Biochemist: The target is Rho family GTPase 2: MENNNKGLLHCKIVVVGDSQCGKTALLHVFAKDSYPESYVPTVFENYTASFEIDKQRIELNMWDTSGSTYYDNVRPLAYPDSDAVLICFDISRPETLESVLKKWLGETQEFCPNAKVVLVGCKLDMRTDLNVMRELSKHRLIPVTHEQGTSLARQIGAAAYTECTSKYSENSVRDVFHITTLASVSSIHRPQLKRADSRHALKRVSQQPPRTEIHDHPPPIRKDRAKSCVLM
The starting minibinder is: GRVRVRVRPDRPIEVEFASGRRVSVPNGMRDDFAAAVRYFRRWRREIVRVADRVRGRADPDRQELIVDLEVPDPQAVVDILRR

Structural biologist: All structures and binding outcomes here come from computation, not measurement.

Biochemist: Is R44V+R45Y+G56Y a poorer binder than the starting design, our first template?

Structural biologist: Yes, it is predicted to be far poorer. In binder helix 1, V44 gives up arginine's packing and hydrogen bond with target L77, and Y45 loses the salt bridge to target D81. In strand 4, Y56 reaches target F44, W63, V74 and L77 but loses glycine's backbone hydrogen bond to V43. The binder shifts, perhaps to accommodate that ring, though no change is tested alone.

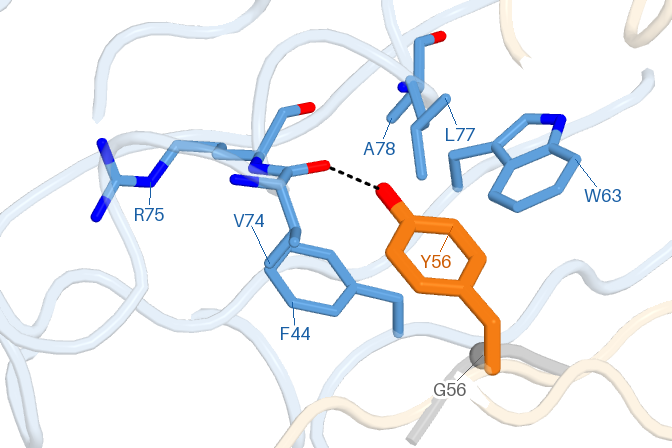
G56Y near target F44, W63, V74 and L77, with the old side chain gray, the new one orange and target residues blue. In every panel, a dashed line is a polar contact in that particular model; some don't hold up in repeat predictions, and the text doesn't count them.

Biochemist: Does R41L+V54I+R57K leave affinity intact?

Structural biologist: No, predicted affinity drops. Helix residue L41 keeps target L77 but no longer reaches F111, while strand residues I54 and K57 preserve their predecessors' contacts. Despite new backbone hydrogen bonds elsewhere, binder F33 and A58 both leave target V74, which may contribute.

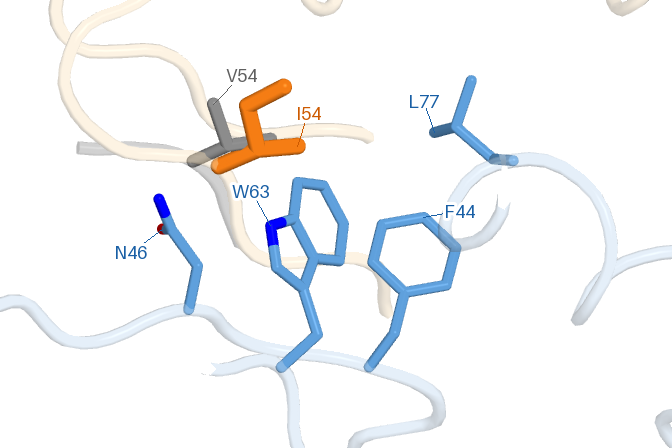
V54I beside target F44, N46, W63 and L77.

Biochemist: Is R53S likely to harm binding?

Structural biologist: Yes, the predicted harm is large. On strand 4, arginine forms a salt bridge with target E45 and a hydrogen bond to the backbone of N46. Serine only grazes N46, apparently lacking the reach and charge to replace it.

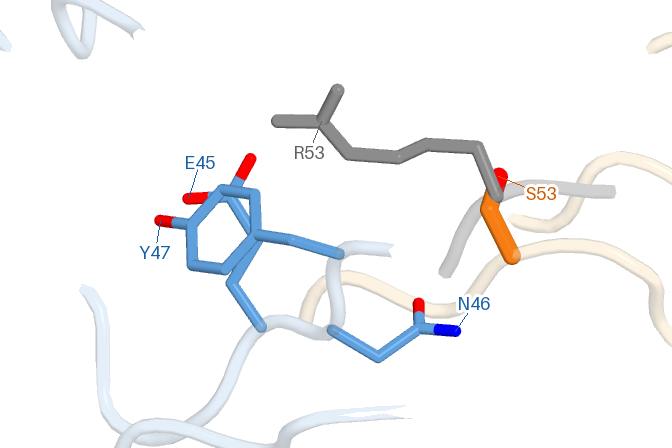
R53S with target E45, N46 and Y47.

Biochemist: Does R44Q+R45I+D59V make a poorer binder?

Structural biologist: Yes, a poorer one in the predictions. Q44 still rests against target L77 but loses the hydrogen bond to its backbone. I45 trades the salt bridge with target D81 for packing on P80, and V59 cannot make aspartate's hydrogen bond to target Y70. Any of these polar losses could matter.

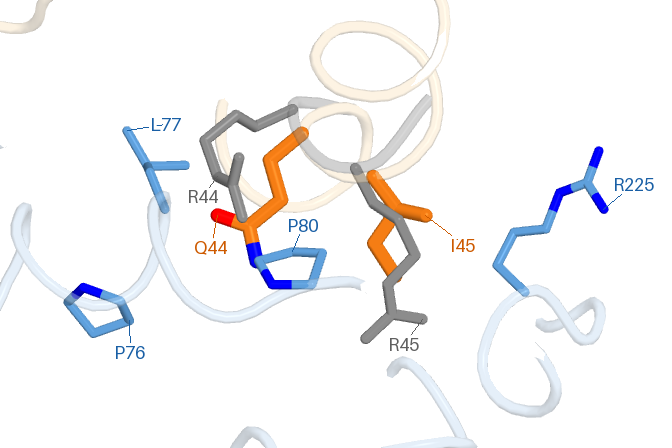
R44Q+R45I near target P76, L77 and P80, with the old binder laid onto the new pose.

Biochemist: Does affinity survive G56A+P60M+L65A?

Structural biologist: No, computed affinity falls sharply, and no reliable binding arrangement emerges. In the template, G56 pairs with the backbone of target V43 and F44, loop residue P60 lies against target Y70 and Y71, and L65 on strand 5 meets target L77. Crowding at 56, a looser loop or lost hydrophobic contact could each be responsible.

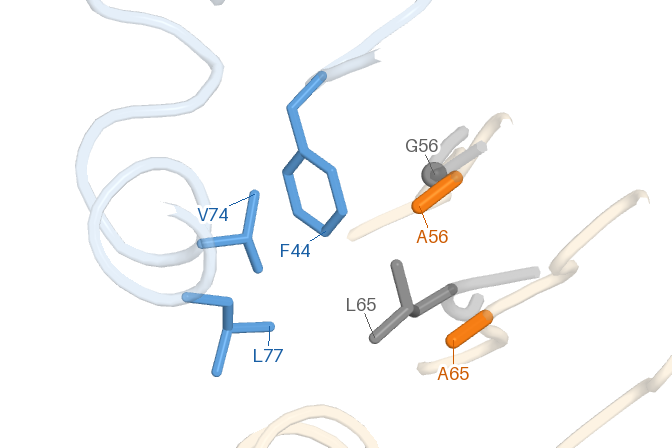
G56A+L65A with target F44, V74 and L77.

Biochemist: Would V37R be harmful?

Structural biologist: Yes, it is predicted to weaken binding. This helix valine sits against target V74 and L77. Arginine instead finds a salt bridge with target E110 and touches F111, and the binder shifts. The new charge pair seems a poor exchange for that hydrophobic fit.

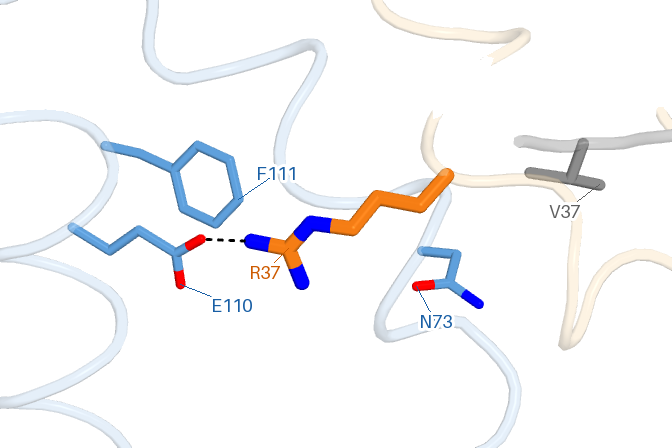
V37R with target N73, E110 and F111, the old binder laid onto the new pose.

Biochemist: Is A34V+R45I+V48A a poorer binder than the template?

Structural biologist: No, it is predicted to bind better, and becomes the template. All three changes lie in helix 1. V34 packs against target N73, which alanine scarcely reached. I45 again swaps target D81 for P80, and A48 has less contact with target W63 than valine did. Better helix seating is plausible, but the credit cannot be divided, and R45I also appeared in a weaker variant.

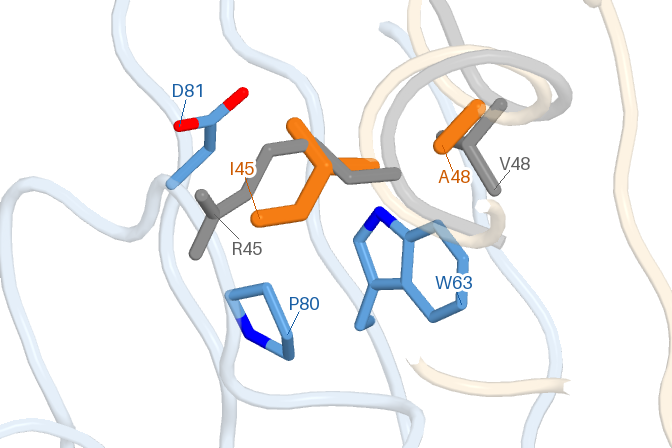
R45I+V48A beside target W63, P80 and D81.

Biochemist: Does I13V preserve affinity?

Structural biologist: Yes, predicted affinity is essentially intact, and the template stays. Neither side chain at this strand 2 position makes lasting contact with the target, so losing a methyl group probably matters little.

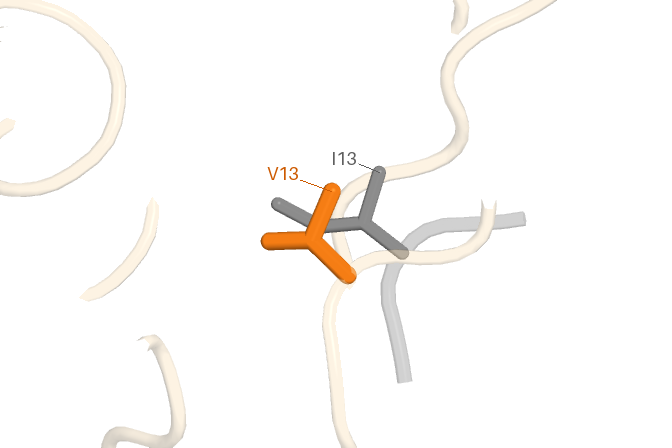
I13V, with no target residue close enough to draw.

Biochemist: Is F33Y+A58V+D61S likely to hurt?

Structural biologist: Yes, severely, according to the predictions. Helix residue Y33 only brushes target V74, where phenylalanine packed. Strand residue V58 adds target V43 to its contacts with Y71 and V74, but loop residue S61 loses aspartate's hold on target Y70. Binder D59 and P60 also lose contacts with Y70 and Y71, respectively, suggesting a weakened grip on that target loop.

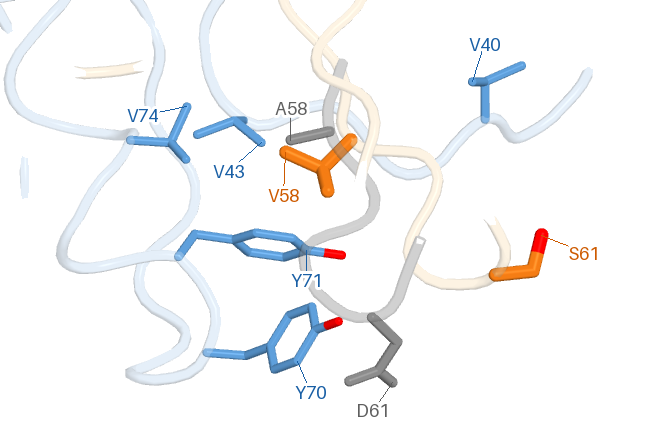
A58V+D61S near target V43, Y70, Y71 and V74.

Biochemist: Is the R53V variant a poorer binder?

Structural biologist: Yes, far poorer in the modelling, with no trustworthy placement on the target. Valine suits strands, but its side chain cannot reproduce arginine's links to target E45 and N46. Together with the serine result, this points to a need for length and positive charge.

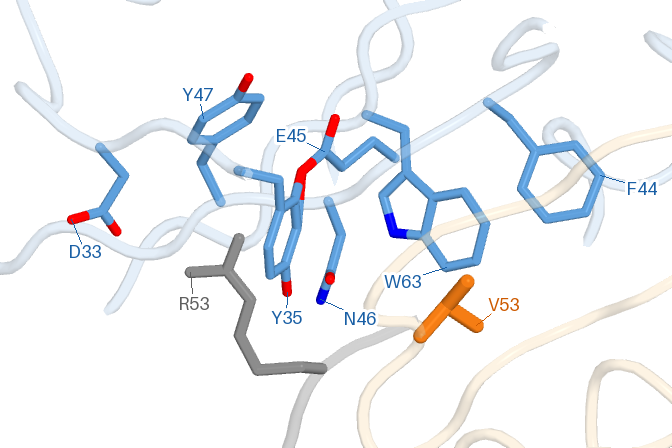
R53V near target E45, N46 and Y47, with the variant laid onto the earlier design's pose.

Biochemist: Does V54Y leave affinity intact?

Structural biologist: No, expected affinity drops steeply. Tyrosine retains valine's packing against target F44 and W63 and adds a hydrogen bond to the backbone of L77. However, its backbone-to-backbone bond with target N46 disappears, as does binder R53's bond to that residue. The ring probably pushes the paired strands out of alignment.

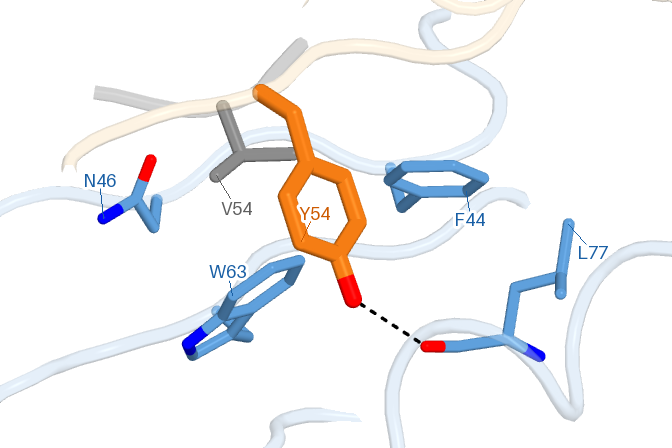
V54Y among target F44, N46, W63 and L77.

Biochemist: Should R62W harm binding?

Structural biologist: Yes, it is predicted to be very harmful, leaving no dependable bound structure. This loop arginine has no persistent target contact, so the contacts do not explain the result.

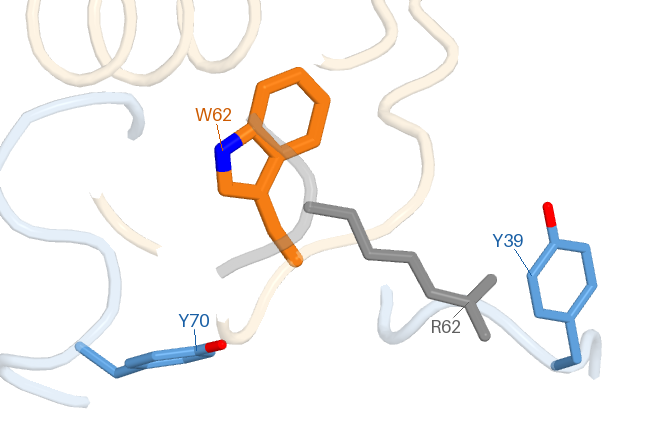
R62W with target Y39 and Y70, the variant laid onto the earlier design's pose.

Biochemist: Does R44F give a poorer binder?

Structural biologist: No, a far better one by prediction, and it becomes the template. The helix arginine contacted target L77 but sat near the like charge of target K12. Phenylalanine gives up the hydrogen bond to L77's backbone, removes that charge and packs against the target's F44, W63 and L77. Filling this hydrophobic patch probably matters, since the variants with uncharged valine or glutamine here reached only L77 from this position and fared worse, albeit with other changes.

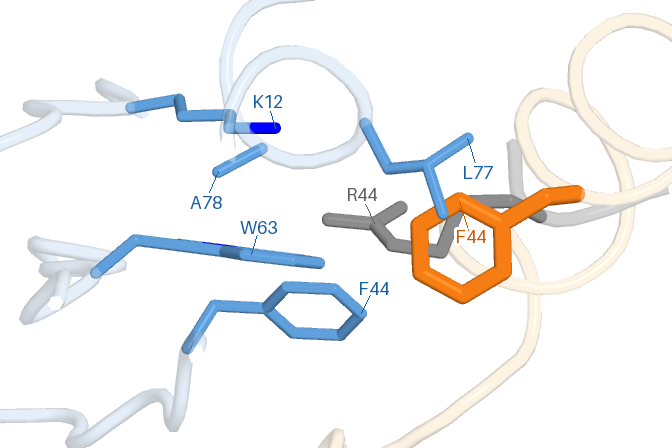
R44F with target K12, F44, W63 and L77.

Biochemist: Is affinity maintained with V34A+Y39Q+V54I?

Structural biologist: Yes, computed affinity is about the same, so the template is unchanged. In the helix, A34 now contacts target N73 as valine does, and position 39 has no regular target contact either way. I54 keeps valine's packing and backbone pairing. Isoleucine thus looks tolerable here, and valine at 34 inessential.

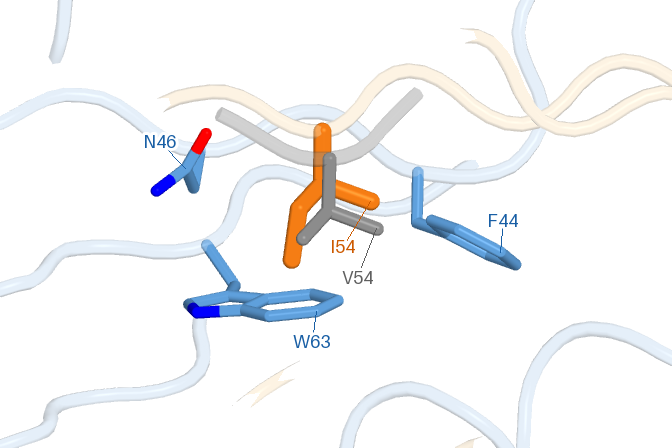
V54I against target F44, N46 and W63.

Biochemist: Is R49D likely to be harmful?

Structural biologist: No, it is predicted to be neutral, and the template stays. This helix position loses its salt bridge with target D81, the binder shifts, and binder D52 loses a hydrogen bond to target N46. Apparently that charge pair contributes little.

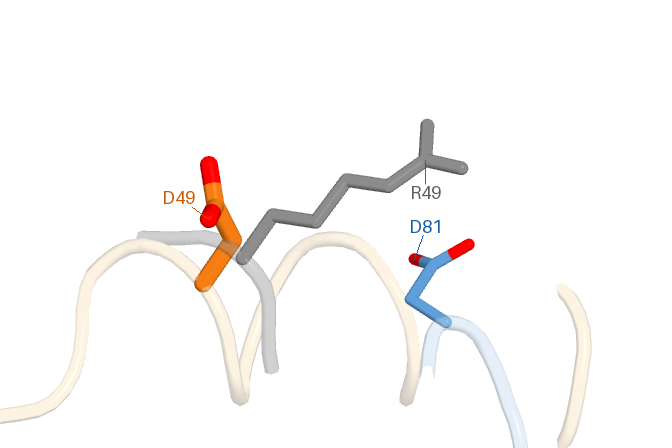
R49D and target D81.

Biochemist: Which design is best overall?

Structural biologist: The one carrying A34V+R44F+R45I+V48A, predicted to bind far better than the start, with a confidently modelled interface: GRVRVRVRPDRPIEVEFASGRRVSVPNGMRDDFVAAVRYFRRWFIEIARVADRVRGRADPDRQELIVDLEVPDPQAVVDILRR

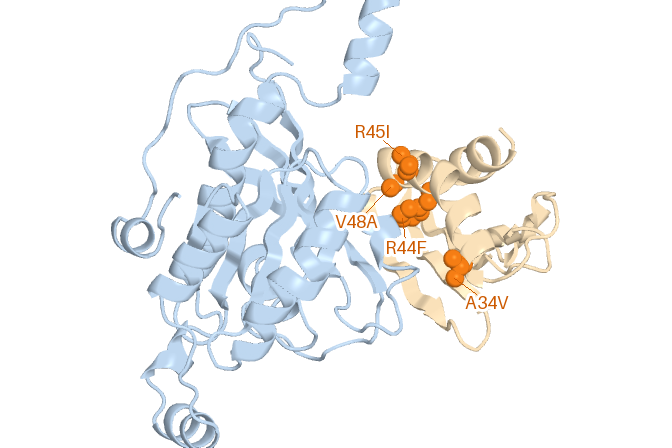
The final complex, with the target pale blue, the binder pale orange and side chains differing from the start as orange spheres.

Biochemist: What does this target want from a binder?

Structural biologist: The predictions favor a helix covering the target's hydrophobic surface, beside a strand paired with target V43, F44 and N46. On the helix, they favor phenylalanine at 44 against target F44, W63 and L77, and valine at 37 against V74 and L77. On the strand, they favor arginine at 53 for target E45, and valine or isoleucine at 54.

With less certainty, because these changes came in groups, they favor keeping binder F33 against target V74, G56 at the strand pairing, and A58, D59, P60 and D61 around target Y70 and Y71. Salt bridges to target D81 appear optional. The predictions argue against arginine at binder position 37, short uncharged side chains at 53, tyrosine at 54 and tryptophan at 62, and against extra contacts that come at the cost of backbone pairing.